Engineer: The target is a GFA family protein from Stakelama, possibly just one domain of it: MTCEGEPIRVSVCHCGACKRRTGGAFAAQARFERGAVTVSGETRTFERAAQSGNWIRDYFCPECGGTAFYVTQQEPEVCAFPIGVFDAPEKLPTPLYSVYEERKLDWVAVVGEGIEHFD

The starting minibinder is: GKQESFDDEDDEDEEDEGDELASALKRMARRLKRKIKSGSASAAELNEMRRKIRRMLQRFLPYLKKHFSDKFFKKLEKLLQ

The predicted pose of the binder on its target:
Amino acid sequence: MTCEGEPIRVSVCHCGACKRRTGGAFAAQARFERGAVTVSGETRTFERAAQSGNWIRDYFCPECGGTAFYVTQQEPEVCAFPIGVFDAPEKLPTPLYSVYEERKLDWVAVVGEGIEHFD
Amino acid sequence: GKQESFDDEDDEDEEDEGDELASALKRMARRLKRKIKSGSASAAELNEMRRKIRRMLQRFLPYLKKHFSDKFFKKLEKLLQ
Repeated sequence: MTCEGEPIRVSVCHCGACKRRTGGAFAAQARFERGAVTVSGETRTFERAAQSGNWIRDYFCPECGGTAFYVTQQEPEVCAFPIGVFDAPEKLPTPLYSVYEERKLDWVAVVGEGIEHFD
Repeated sequence: GKQESFDDEDDEDEEDEGDELASALKRMARRLKRKIKSGSASAAELNEMRRKIRRMLQRFLPYLKKHFSDKFFKKLEKLLQ
């Protein structure tokens, strides 16, 4: 999986659905325009509905079952990558925002200059 | 279509992974409106809630305009006064 240039944005979400989807304390993702993405290897799709009814399409590896990225109805030309799929996630820009912080676990802090914090 | 209102009473746990920022704005607006109507929040609490909403609008308005109507923002501005 390769992406060229800078991501459109990096973000953090503390909502319960994101925690359930990732199995982690929060979700962190980098978003790229679809044209900047080169997918190597086979992926399959799983389409699901958000609470709003909008579709979300997960692209996953059929060999390991891991989600490589997802696309949403609200931004169909944008691919959202869990930051853990990158070899060097530390090279990604600092998140623009951290949302649903009212649901953030007490032992977690999102730190970095310029990050907006929303509930 | 664009969302026009945050007046509907929904579960406070409403979440939309497909549109996290817009979902957060709608949630914050509903909570602010509820707190104002109930009179249950201090002035300091209300001002902090307003500050967060204003910051989101200041930074992300072009994106948010794709998801909400002018009517939505007009109603929201009244709460932010």

Every structure and binding outcome here is a prediction from modeled complexes, not a measurement.

Suppose the binder takes p.Gly18Ser, p.Asp19Gly and p.Ala24Asn. Would that upgrade binding?

Analyst: Yes, a predicted upgrade, and this becomes the working design. In the binder's loop, Ser18 trades glycine's backbone hydrogen bond to target Thr72 for packing against Ile56 and Thr72, while Gly19 largely lets go of target Gln74. On helix 1, Asn24 still rests on target Val99 and Tyr100, and adds a hydrogen bond to Tyr100's backbone. The new contacts may help, but no single change can take the credit.

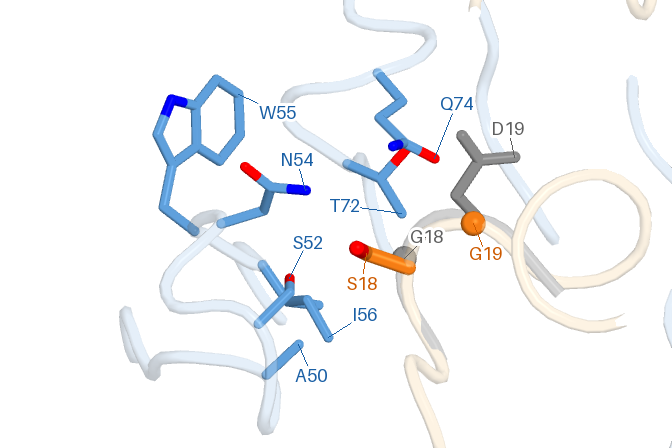
Binder changes p.Gly18Ser and p.Asp19Gly near target Ile56, Thr72 and Gln74, with old side chains gray, new ones orange and target residues blue. Here and below, any dashes link polar atoms that lie close in one sampled model; a bond that most other predictions lack is treated as absent in the text.

Engineer: Is p.Ser18Gln with p.Arg55Phe and p.Arg59Lys an upgrade over the working design?

Analyst: No, it's a large predicted downgrade. Gln18 reaches further, hydrogen bonding to target Asn54 and the Trp55 backbone. On helix 2, however, both arginines had salt bridges to target Glu116. Phe55 keeps only the packing, and Lys59 makes no lasting contact. Losing that charge pairing may outweigh the loop's new bonds.

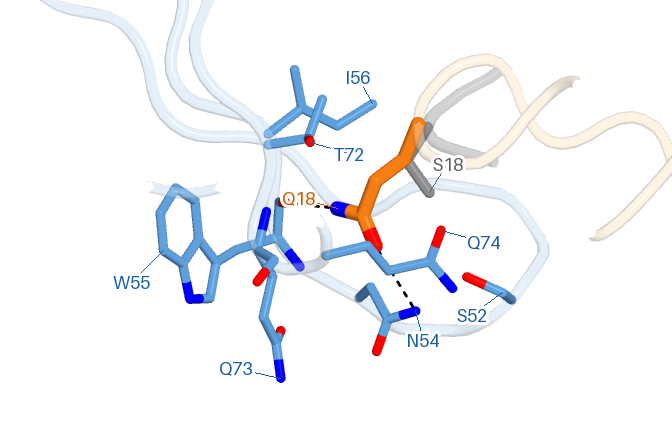
Binder change p.Ser18Gln near target Asn54, Trp55 and Thr72.

Engineer: Is the p.Leu21Phe variant worse at binding?

Analyst: Yes, it's predicted to be far worse. Leu21, on helix 1, sits against target Tyr97 and Phe118, whereas phenylalanine reaches only Tyr97. The rigid ring probably fits between those aromatics less well than branched leucine does.

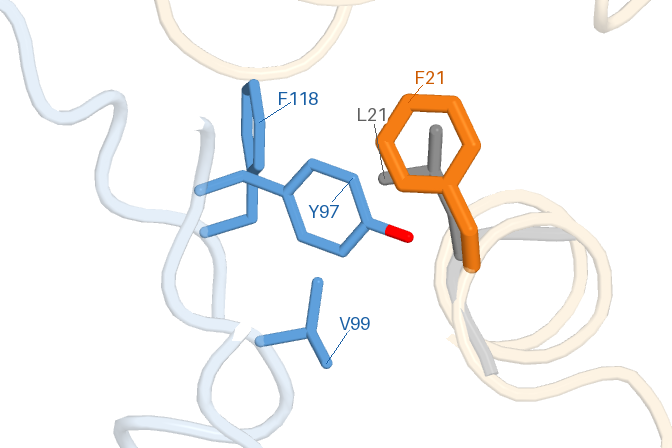
Binder change p.Leu21Phe with target Tyr97, Val99 and Phe118.

Engineer: Could p.Phe60Asn boost binding?

Analyst: No, it likely reduces binding in the model. Phe60, on helix 2, lies against target Tyr97, Glu116 and Phe118. Small, polar asparagine only grazes this largely hydrophobic patch.

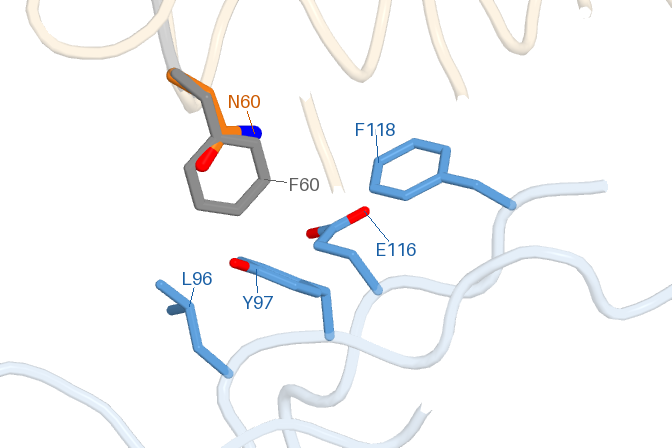
Binder change p.Phe60Asn with target Leu96, Tyr97 and Phe118.

Engineer: Does p.Phe60Ser tend to improve or spoil binding?

Analyst: It tends to spoil predicted binding. Serine keeps none of the ring's contacts. Both replacements suggest that this position needs nonpolar bulk to reach target Tyr97 and Phe118.

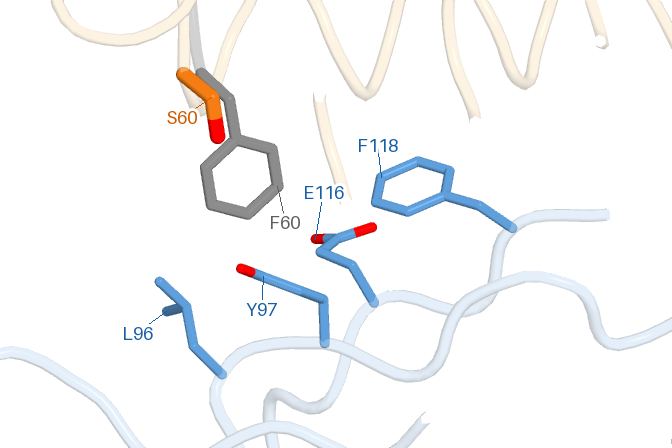
Binder change p.Phe60Ser with target Tyr97, Glu116 and Phe118.

Engineer: True or false: p.Arg27Leu changes binding very little.

Analyst: True, as predicted, so the working design stays. Arg27, on helix 1, rests on target Tyr100, forms a salt bridge with Glu102 and hydrogen bonds to the Asp119 backbone, but it also lies near the positive target Arg103. Leucine keeps just the Tyr100 packing. The lost attraction and relieved repulsion may roughly cancel.

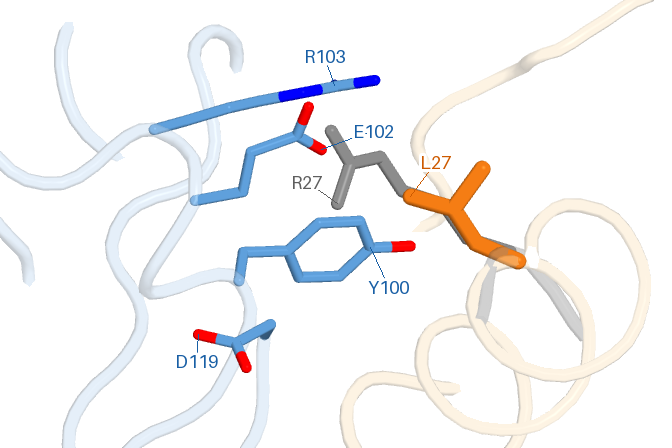
Binder change p.Arg27Leu with target Tyr100, Glu102 and Arg103.

Engineer: Suppose the binder takes p.Arg31Asn. Would that be an upgrade?

Analyst: No, more of a wash in the prediction. Binder Arg31, on helix 1, has a salt bridge to target Glu102, which asparagine scarcely reaches. That bridge seems dispensable, perhaps because binder Arg27 pairs with the same glutamate.

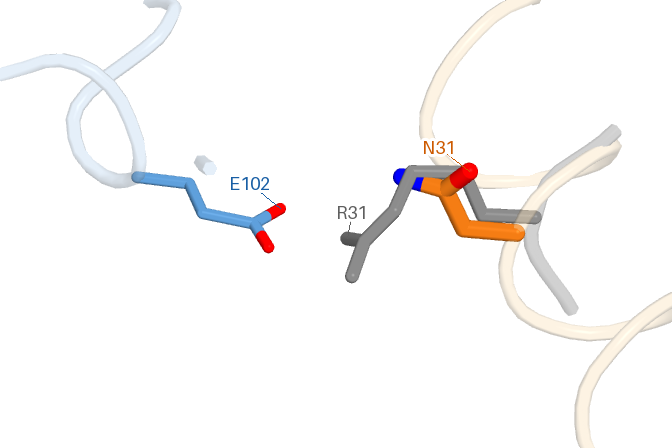
Binder change p.Arg31Asn beside target Glu102.

Engineer: Is p.Glu17Leu with p.Leu21Phe and p.Asn24Glu an upgrade?

Analyst: No, it's a large predicted downgrade. In the loop, Leu17 packs against target Arg21, Ile56 and Tyr70 but forfeits glutamate's salt bridges to Arg21 and Arg48. Phe21 again misses target Phe118, while Glu24 keeps the bond to Tyr100's backbone. Binder Glu15 also loses its bonds to the target backbone. Since p.Leu21Phe is very costly alone, the other changes can't be judged separately.

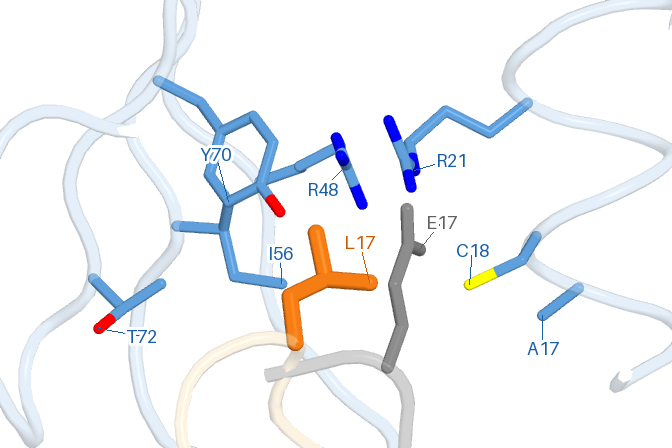
Binder change p.Glu17Leu near target Arg21, Arg48, Ile56 and Tyr70.

Engineer: Is the p.Arg27His variant worse at binding?

Analyst: No, it's predicted to be better, and it becomes the working design. His27 keeps the packing on target Tyr100 and hydrogen bonds to Glu102, without arginine's like charge beside Arg103. Binder Ser23 also gains hydrogen bonds to Tyr100, although binder Arg31 loses its salt bridge. Leucine removes the repulsion too, so histidine's edge may come from doing that while retaining a polar link to Glu102.

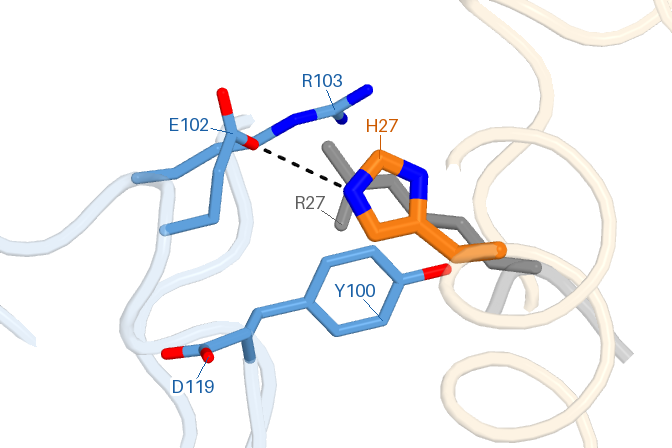
Binder change p.Arg27His with target Tyr100, Glu102 and Arg103.

Engineer: Could p.His67Phe boost binding?

Analyst: No, predicted binding stays level, so His67 remains. On helix 2, it packs against and hydrogen bonds to target Gln74. Phenylalanine keeps only the packing, while binder Tyr63 gains hydrogen bonds to target Arg9 and Glu75. Either the lost bond matters little or the new ones compensate.

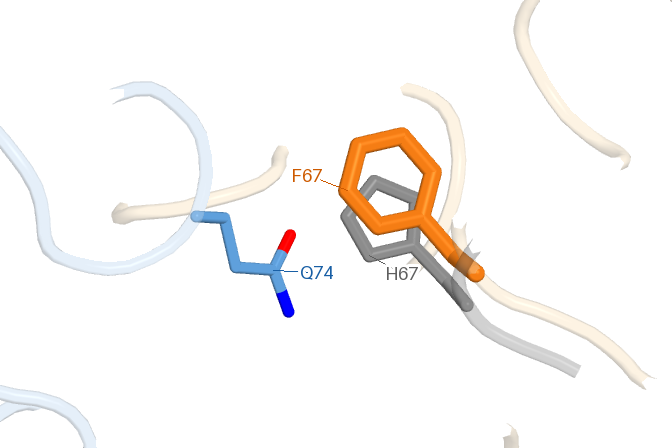
Binder change p.His67Phe beside target Gln74.

Engineer: Do p.Asp16Ala, p.Glu20Leu and p.Arg31Phe together improve or spoil binding?

Analyst: They badly spoil predicted binding. In the loop, Ala16 gives up hydrogen bonds to target Ser52, Asn54 and Gln74. On helix 1, Glu20 hydrogen bonds to target Ser11, Gln29 and Tyr97 and forms a salt bridge with target Arg31, whereas leucine just touches Cys13. Phe31 leaves target Glu102, and binder Glu15 loses its bonds to the target backbone. Binder position 31 tolerates asparagine, so the lost acids are the likelier cause, though neither is isolated.

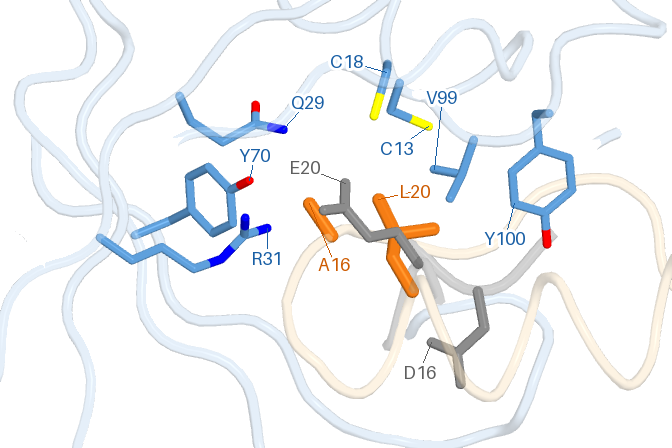
Binder changes p.Glu20Leu and p.Asp16Ala near target Cys13, Cys18, Gln29 and Arg31.

Engineer: True or false: p.Ser18Gln alone changes binding very little.

Analyst: False; predicted binding deteriorates. In the working design, Ser18 hydrogen bonds to target Asn54 and, through its backbone, to Thr72, while nestling against Ile56. Glutamine instead lies along Thr72, Gln74 and Glu75, and binder Glu15 loses its hold on target Cys15, Gly16 and Ala17. The longer side chain may unseat the loop, so it could also have contributed to the earlier drop alongside the arginine changes.

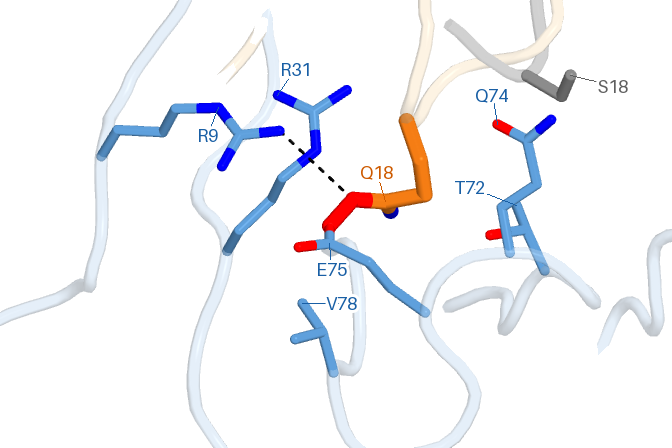
Binder change p.Ser18Gln near target Thr72, Gln74 and Glu75, with the old binder laid onto the new pose.

Engineer: Suppose the binder takes p.Gly19Asn, p.Asn24Ala and p.Arg55Asn. Would that be an upgrade?

Analyst: No, a predicted downgrade. Asn19 gains packing on target Gln74, but Ala24 cannot make asparagine's hydrogen bonds to the backbone of target Tyr100 and Asp119. Asn55 loses the salt bridge to target Glu116 and most contact with Phe118. Either loss could be responsible.

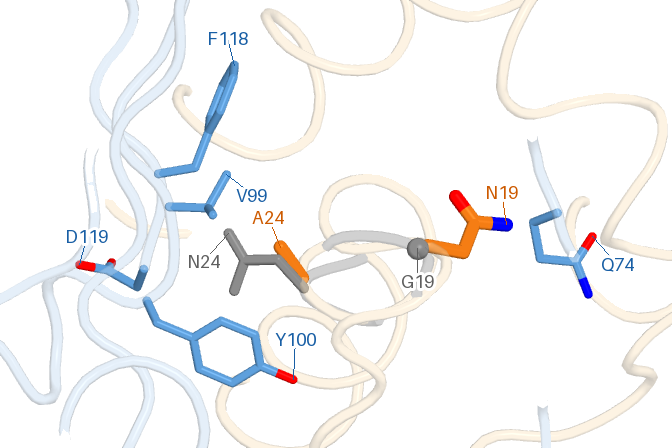
Binder changes p.Asn24Ala and p.Gly19Asn near target Gln74, Tyr100 and Asp119.

Engineer: Is p.Tyr63Ala an upgrade?

Analyst: No, it's a sideways move in the prediction, and isn't kept. Tyr63, on helix 2, leans on target Glu75, which alanine doesn't reach. Unlike the ring at binder position 60, this one appears to contribute little.

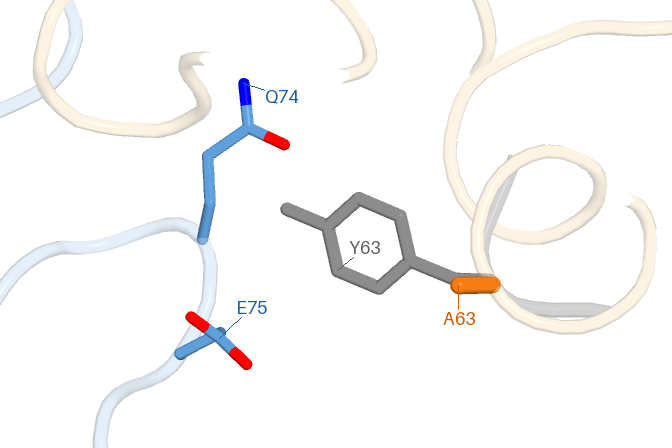
Binder change p.Tyr63Ala near target Gln74 and Glu75.

Engineer: Is the variant with p.Glu15Ile, p.Ser18Ala and p.Asn24Ser worse at binding?

Analyst: Yes, it's predicted to be worse. Glu15, in the loop, forms salt bridges with target Arg20 and Arg103 and hydrogen bonds to the backbone of Gly16 and Ala17. Such backbone amides at the start of a helix suit a carboxylate, and isoleucine offers them nothing. Ala18 loses the bond to target Asn54, and Ser24 retains only packing on Val99. All three shed polar contacts, so the cost may be shared.

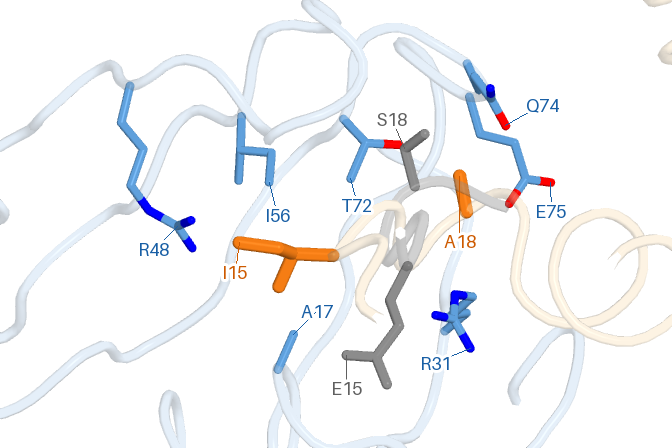
Binder changes p.Glu15Ile and p.Ser18Ala near target Ala17, Ile56 and Thr72, with the old binder laid onto the new pose.

Engineer: Could p.Glu14Asp boost binding?

Analyst: No, binding is expected to stay level, and Glu14 stays. This loop residue bonds to target Gln51 only through its backbone. Aspartate loses that bond and just brushes Tyr100 and Arg103, but keeps the charge. The exact side chain seems unimportant between these two acids.

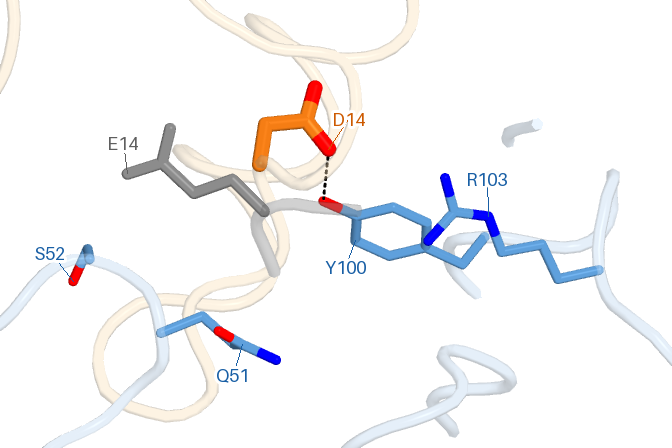
Binder change p.Glu14Asp near target Gln51, Tyr100 and Arg103.

Engineer: Do p.Ser18Glu, p.Glu20Gly and p.Met56Leu together improve or spoil binding?

Analyst: They tend to spoil predicted binding, and the pose shifts. Glu18 finds a salt bridge with target Arg9 but sits near the like charge of Glu75. Gly20 abandons glutamate's polar network, while Leu56, on helix 2, still packs on target Phe118. Binder Asp13 moves onto target Gly16 as Glu15 loses its bonds there. The changes at 18 and 20 look more disruptive, though that is an inference.

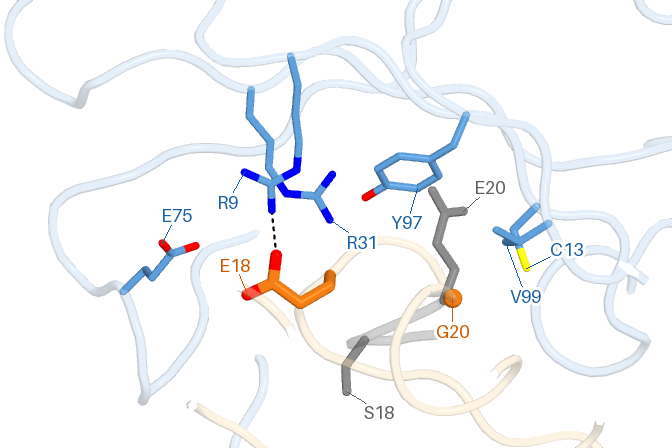
Binder changes p.Ser18Glu and p.Glu20Gly near target Arg9, Arg31, Glu75 and Tyr97, with the old binder laid onto the new pose.

Engineer: Which design comes out best overall?

Analyst: The one carrying p.Gly18Ser, p.Asp19Gly, p.Ala24Asn and p.Arg27His. It is predicted to bind far better than the start, with a confidently modeled interface: GKQESFDDEDDEDEEDESGELASNLKHMARRLKRKIKSGSASAAELNEMRRKIRRMLQRFLPYLKKHFSDKFFKKLEKLLQ

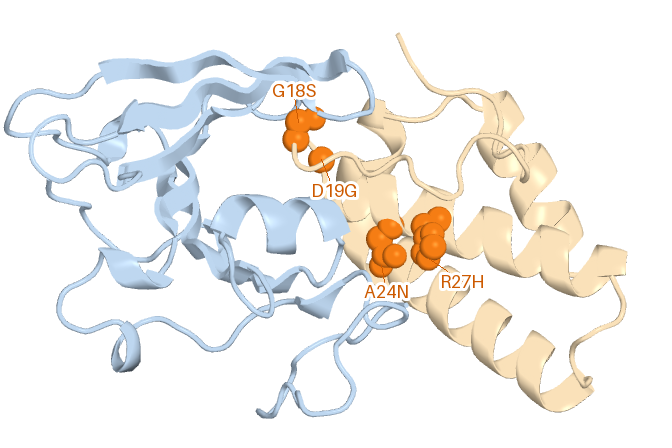
The final complex, with the target pale blue, the binder pale orange and side chains that differ from the start as orange spheres.

Engineer: What does this target want from a binder?

Analyst: The predictions favor acids facing its arginines and polar groups: binder Glu15 at target Arg20, Arg103 and the Gly16 and Ala17 backbone, Asp16 at Ser52 and Asn54, Glu17 at Arg21 and Arg48, and Glu20 at Gln29 and Arg31. Binder Arg55 and Arg59 complement target Glu116. The evidence for all these comes from combined changes.

Single changes support leucine at binder position 21 and a large hydrophobic side chain at 60, both against target Tyr97 and Phe118. They also support small, polar serine at 18, and histidine at 27 by target Tyr100 and Glu102. Asn24, which bonds to the target backbone, looks useful but is never isolated. Binder positions 14, 31, 63 and 67 each tolerate the one replacement tried alone.

The predictions argue against a long side chain at 18, phenylalanine at 21, a small polar residue at 60, and stripping away the charged contacts of the loop and helices several at a time.